The target is a DUF3253 domain-containing protein from Fodinicurvata.

Target sequence: MSREAPEPEKQNTALSEDGLDPLAETILELLRDAEPGKTITPTDAARTYAATRPEAKKSRELWRRYLPAARQQALFLARRGDITIYRRGVPQDPHAPVKGLIRLGLASPQS

Starting nanobody, numbered sequentially along the chain: QVKLEESGGGLVQAGRSLRLSCAASEHLSRHALTGWFRQAPGKERESVAVIFRSGRRMSYADSVKGRFTISRDNAKKTLYLQMNSLKPEDTAVYYCAAFRIDSPFTWSWGQGTQVTVSS

A model of the two together, with the target as the first chain:
């Protein structure tokens, strides 16, 4: 009998002051203090968020459980215009499916 | 590669306060999180408080919320833990730690400082 399905991915039901998911806040925190033009990955966000969780010491792989949510939150932020998703340096349409390795950067202020 | 050195530990009466400091060998601008962990005799090391690089977002263990405050001073390359209303159960070795995310994804640890709270 196989039982090794991971527990369901935990979504933080508490929202930040702006109504953002904690993973979205993590993405923005990582980008806001970076050098201009610096990008991060969804893995960076997932690993950082996992490191803040008390249960992190019980599983070194906890960040893997947050990775799908980190990608979802990146899409959400990109659709809002807060960030740009890049693939191989090329900006991606946030309203289309994005597969493969991506990087995230702050969007330029827009009118 | 960052070296972390804690100070400010010692023996203190319950109800009193103590401030821990952690000096970093280099700027912590490359570390997304820094924090304090502790390990009591016979127990596993546990997270006490972590703070994001920006200084605006923090996470605390439930057992210390309202009593402990983490902060960082990037210009001084120093992390602080203000510990108020200390209890005997706060007795532990306290470790400063920094989490780097631009490879490798690892925690760096200090050597620890002993905090002993007497009743």
């Amino acid at each position: 009998m196989s039982r090794e399905a991971p527990e369901p991915e935990k979504q933080n039901t508490a929202l930040s002051e702006d109504g953002l998911d904690p993973l979205a806040e993590t993405i923005l925190e990582l980008l806001r203090d970076a050098e201009p033009g610096k990008t991060i990955t969804p893995t960076d966000a997932a690993r950082t968020y996992a490191a803040t969780r008390p249960e992190a010491k019980k599983s070194r792989e906890l960040w893997r459980r947050y990775l799908p949510a980190a990608r979802q939150q990146a899409l959400f932020l990109a659709r809002r215009g807060d960030i740009t998703i890049y693939r191989r340096g090329v900006p991606q349409d946030p309203h289309a499916p994005v597969k493969g390795l991506i990087r995230l950067g702050l969007a330029s202020p827009q009118s | 590669q960052v070296k972390l050195e804690e100070s400010g530990g010692g023996l203190v009466q319950a109800g009193r306060s103590l401030r821990l400091s952690c000096a970093a060998s280099e700027h912590l601008s490359r570390h997304a999180l820094t924090g304090w962990f502790r390990q009591a005799p016979g127990k596993e090391r546990e997270s006490v408080a972590v703070i994001f690089r920006s200084g605006r977002r923090m996470s605390y263990a439930d057992s210390v919320k309202g009593r402990f405050t983490i902060s960082r001073d990037n210009a001084k390359k120093t992390l602080y833990l203000q510990m108020n209303s200390l209890k005997p159960e706060d007795t532990a070795v306290y470790y400063c730690a920094a989490f780097r995310i631009d490879s490798p994804f690892t925690w760096s640890w200090g050597q620890g400082t002993q905090v002993t709270v007497s009743s």

All structures and binding effects described here were predicted by computation, and none was measured.

## Trial 1: F52->L/F105->N

The double mutation F52->L/F105->N scored far below the starting design, our first reference. Binder F52, in CDR2, had rested against the target's helical residues T26, E29, T48 and T52, while F105, in CDR3, lay against target D44 and R47. With both rings gone, the nanobody could not be placed reliably, and either loss might have been responsible.

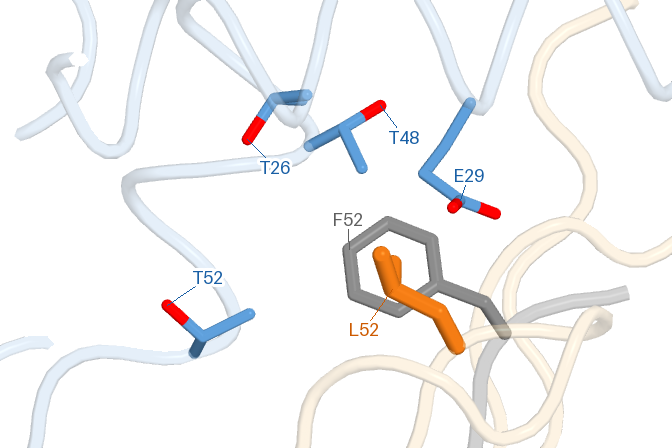
F52->L beside target T26, E29, T48 and T52, with the old side chain gray, the new one orange and target residues blue. Only one of the repeated predictions is pictured each time, with dashes for its possible hydrogen bonds; the discussion ignores those that don't recur across predictions.

## Trial 2: L33->Y/F52->Y

L33->Y/F52->Y also came in far below the reference. Binder L33, in CDR1, had covered target T48, A51 and T52, sharing the two threonines with F52. The variant gave no dependable binding mode. Two larger, more polar side chains may have crowded this patch, though the trial did not separate their effects.

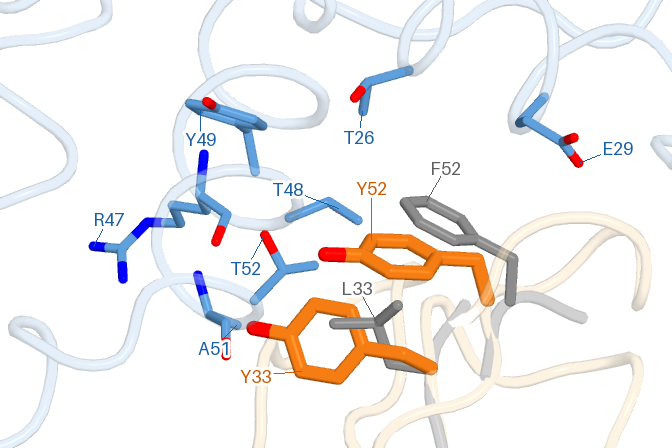
L33->Y/F52->Y laid onto the earlier design's pose, near target T26, E29, R47, T48, Y49, A51 and T52.

## Trial 3: F105->Y

With F105->Y, the design scored far above the reference and replaced it. The tyrosine kept the ring's contacts with target D44 and R47, reached T43, and formed a hydrogen bond to D44 as the nanobody repositioned. The added hydroxyl probably suited this polar site, offering the carboxylate a partner without sacrificing the aromatic face.

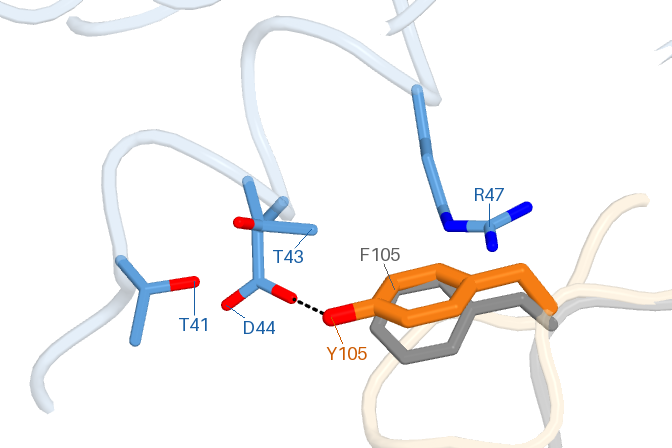
F105->Y with target T41, T43, D44 and R47.

## Trial 4: F52->M

F52->M scored far below the new reference. The methionine touched target E29 and L30 but gave up T26, T48 and T52. Next door, binder R53 traded a hydrogen bond to the backbone of target D33 for a salt bridge with that residue. This single mutation suggested that hydrophobicity alone was insufficient: a flexible chain did not span the site as the flat ring had.

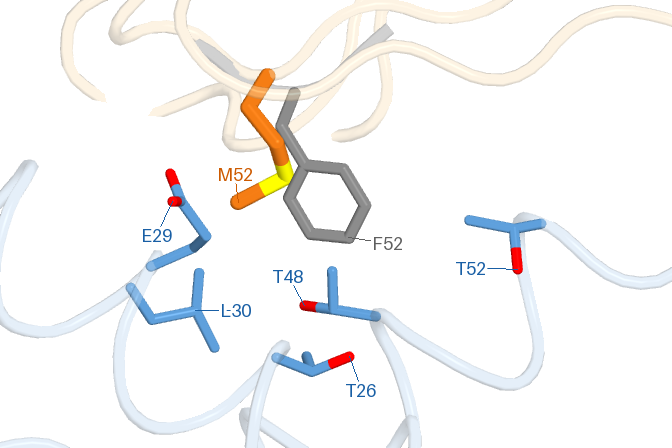
F52->M with target T26, E29, L30, T48 and T52.

## Trial 5: F52->S/S54->I

The CDR2 pair F52->S/S54->I fell far below the reference. Binder S54 had hydrogen-bonded to target E29 through its side chain and to D33 through the backbone. Isoleucine has no hydroxyl to offer E29, and serine has little of the surface of F52. No convincing complex emerged, so the two losses could not be weighed separately.

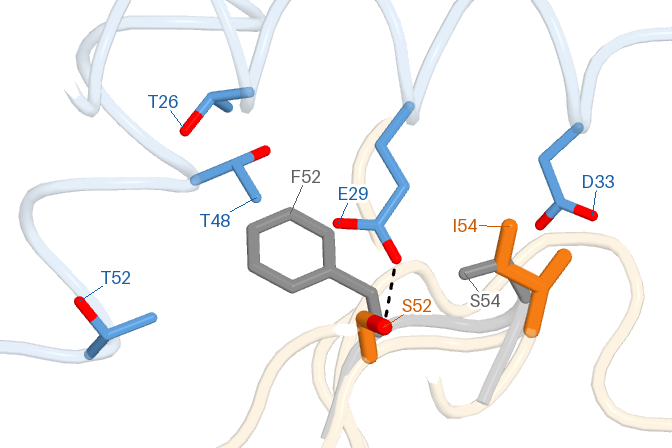
F52->S/S54->I with target T26, E29, D33, T48 and T52.

## Trial 6: L33->Q/F52->I

L33->Q/F52->I likewise scored far below the reference. It put a polar amide and a shorter, branched side chain where binder L33 and F52 had covered target T48, A51 and T52. The nanobody's placement became uncertain, consistent with a need for well-fitted nonpolar cover there, although losing the ring alone might have been enough.

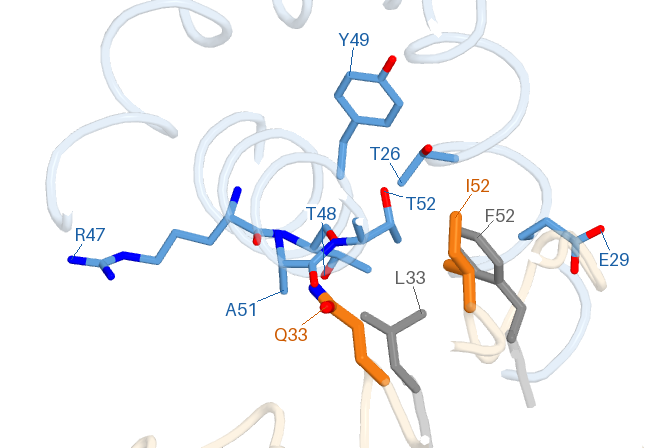
L33->Q/F52->I laid onto the earlier design's pose, near target T26, E29, R47, T48, Y49, A51 and T52.

## Trial 7: R57->H/Y105->G

Combining R57->H/Y105->G left the design far below the reference. Binder R57, in CDR2, had lain along target E25 and E29, an acidic surface suited to a long, positive side chain. Histidine is shorter and mostly neutral, while glycine erased the tyrosine's ring and its hydrogen bond to target D44. The predicted arrangement was too uncertain to apportion the damage.

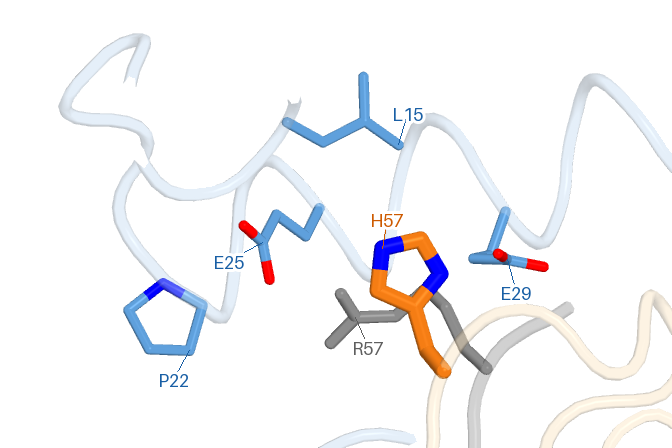
R57->H with target L15, P22, E25 and E29.

## Trial 8: Y105->V

On its own, Y105->V scored far below the reference. Valine still reached target R47 but lost T43 and D44, including the hydrogen bond. The nanobody settled differently, and a hydrogen bond gained between binder R57 and target T26 did not compensate. Position 105 apparently needed the reach of a ring as well as benefiting from the hydroxyl.

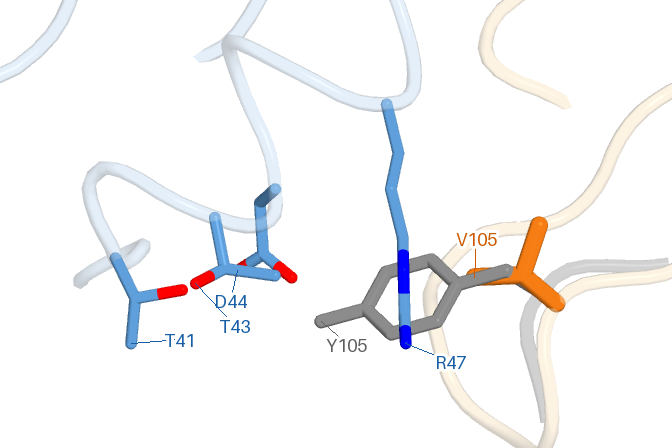
Y105->V with target T41, T43, D44 and R47.

## Trial 9: A32->P/S103->Y

A32->P/S103->Y scored above the reference, and both mutations were carried forward. Binder A32, in CDR1, had only grazed target L30 and T48, whereas proline sat properly against L30. In the adjusted complex, binder I101 met L30 too. Position 103, in CDR3, made no lasting contact as either serine or tyrosine. Better burial of the target leucine was a plausible explanation, but neither mutation was tested alone.

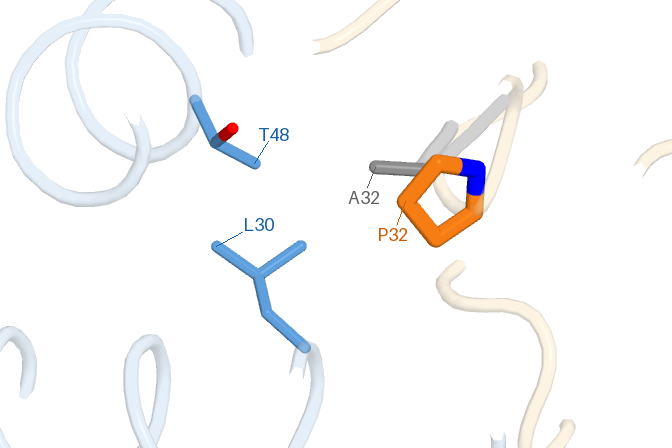
A32->P with target L30 and T48.

## Trial 10: F52->L/F99->Y

Next, F52->L/F99->Y scored below the reference. Of the ring's former partners at position 52, leucine retained only target E29. In CDR3, binder F99 had touched target R47, T48 and A51, and tyrosine lost R47.

The nanobody moved, with binder R53 and R56 gaining salt bridges to target D33 and E25, respectively. However, R53 lost its hydrogen bond to the D33 backbone, and binder R57 and Y105 came away from target E29 and T43. Given the methionine result, the missing F52 ring was the likelier cause.

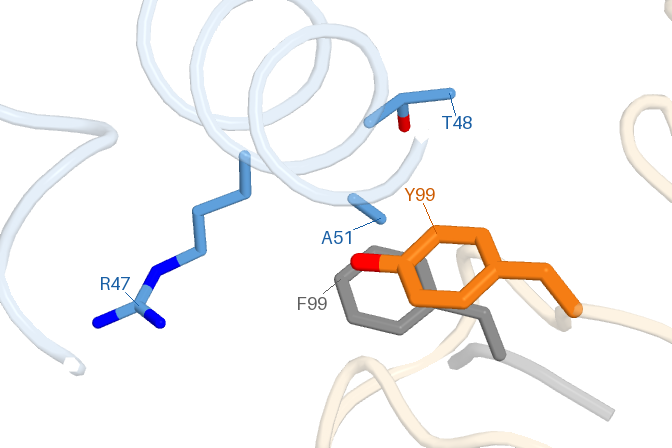
F99->Y with target R47, T48 and A51.

## Trial 11: F99->W

F99->W lifted the score above the reference, and this design took its place. Tryptophan preserved the contacts with target R47, T48 and A51 and added a hydrogen bond to T48, with some change in the nanobody's seating. The indole probably suited this stretch of helix because it combines a broad face with an NH donor, which phenylalanine lacks.

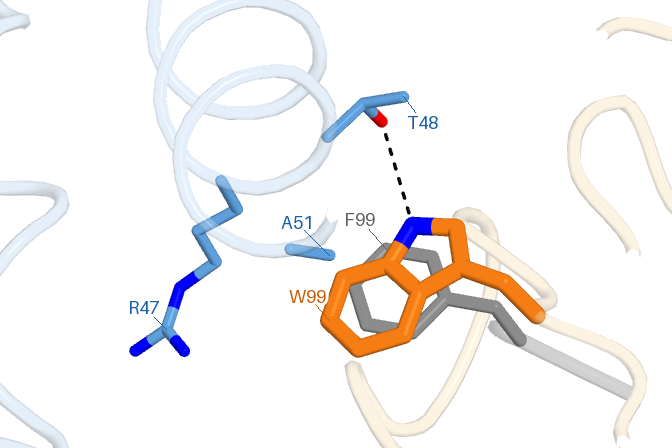
F99->W with target R47, T48 and A51.

## Trial 12: R53->L

The CDR2 mutation R53->L scored below the reference. By now, binder R53 was hydrogen-bonding to the backbone of target L30 and leaning against A34 in the following loop. Leucine, shorter and without a side-chain donor, held neither contact. Binder R56 also ended up near target R32, so repulsion between positive charges may have added to the loss.

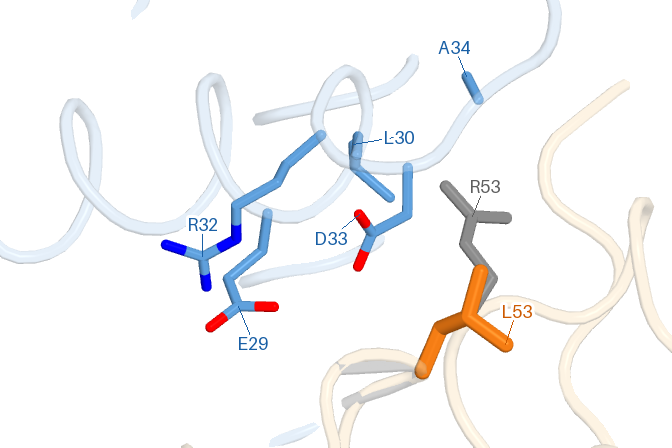
R53->L with target E29, L30, R32, D33 and A34.

## Trial 13: W99->Y/P104->G

W99->Y/P104->G scored about level with the reference, which was retained. Tyrosine stayed against target T48 and A51 and hydrogen-bonded to the R47 backbone in place of the bond to T48. Binder F52 lost touch with target T48, and position 104, in CDR3, remained disengaged. An aromatic donor at 99 therefore seemed workable in either form, although the glycine's effect was not isolated.

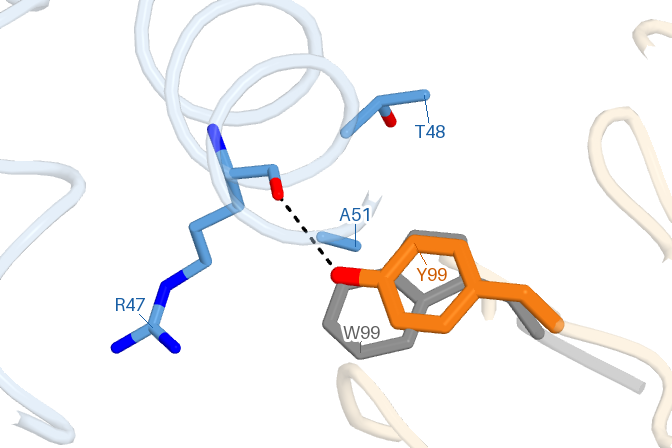
W99->Y with target R47, T48 and A51.

## Trial 14: P104->D

P104->D left the score essentially unchanged and was not kept. Neither proline nor aspartate engaged the target consistently, which probably explained why this CDR3 position tolerated a new charge and a less constrained backbone.

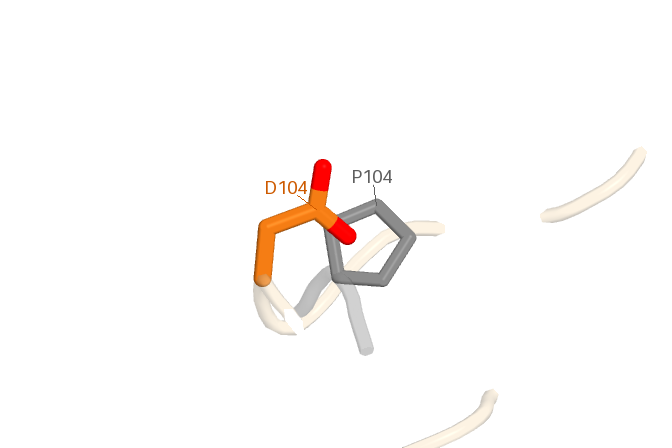
P104->D, with no target residue close enough to be drawn.

## Trial 15: R100->E

The charge reversal R100->E scored on a par with the reference, so arginine stayed. Although it lay between the contacting binder residues W99 and I101, position 100 had no regular partner on the target with either side chain. Its charge seemed to matter little.

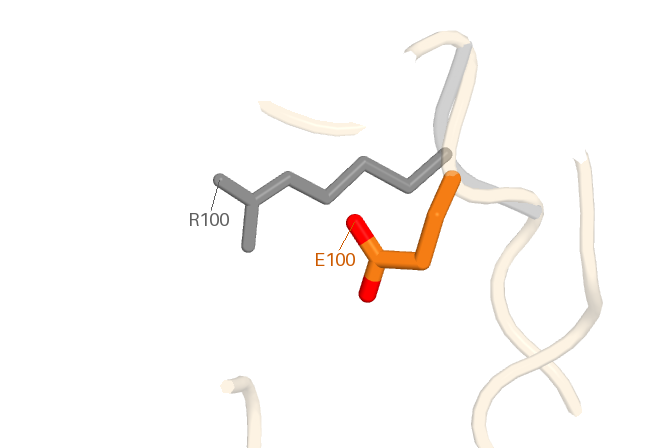
R100->E, with no target residue close enough to be drawn.

## Trial 16: D102->N

D102->N scored much the same as the reference and was not adopted. Binder D102, in CDR3, had only brushed target K38, and asparagine brushed both K38 and D44. Such marginal contacts suggested that the aspartate's charge had contributed little to predicted binding.

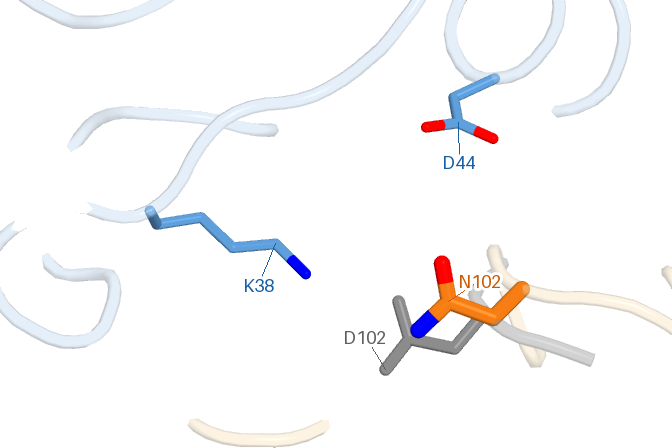
D102->N with target K38 and D44.

## The final design

The best design was the one from trial 11. It carried A32->P/F99->W/S103->Y/F105->Y, scored far above the start and had a confidently predicted interface.

Final sequence: QVKLEESGGGLVQAGRSLRLSCAASEHLSRHPLTGWFRQAPGKERESVAVIFRSGRRMSYADSVKGRFTISRDNAKKTLYLQMNSLKPEDTAVYYCAAWRIDYPYTWSWGQGTQVTVSS

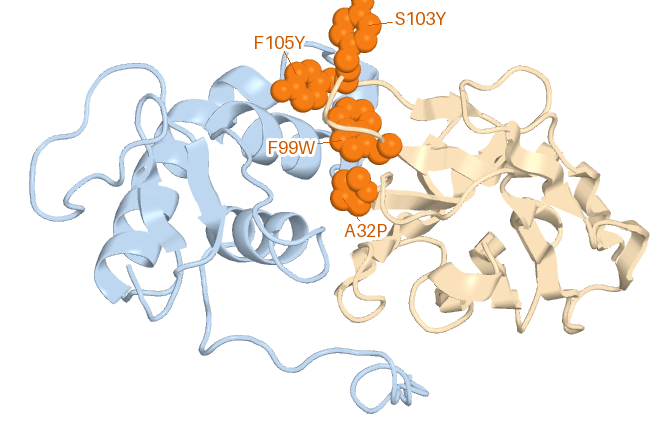
The whole final complex, with the target pale blue, the binder pale orange and the side chains that differ from the start as orange spheres.

## What this target wants

The predictions favored aromatic side chains laid across the target's helices. Binder F52 spanned target T26, E29, T48 and T52, and every variant replacing it scored lower, though only methionine was tested alone. At binder position 105, tyrosine was preferred, covering target T43, D44 and R47 and hydrogen-bonding to D44. At 99, an aromatic donor suited target R47, T48 and A51: tryptophan improved on phenylalanine, and tyrosine with G104 did about as well.

Nonpolar contacts surrounded these rings, with binder P32 and I101 on target L30, and binder L33, V50 and W107 on the T48, A51 and T52 patch. Polar CDR2 residues completed the interface: R53 bonded to the target L30 backbone, S54 bonded to target E29, and R57 formed a salt bridge with target E25. Of these surrounding residues, only R53 was changed by itself.

The predictions argued against giving up the rings at 52 and 105 or putting leucine at 53, and extra salt bridges did not make up for lost ring contacts. The substitutions tried at binder positions 100, 102 and 104 offered no predicted gain in binding.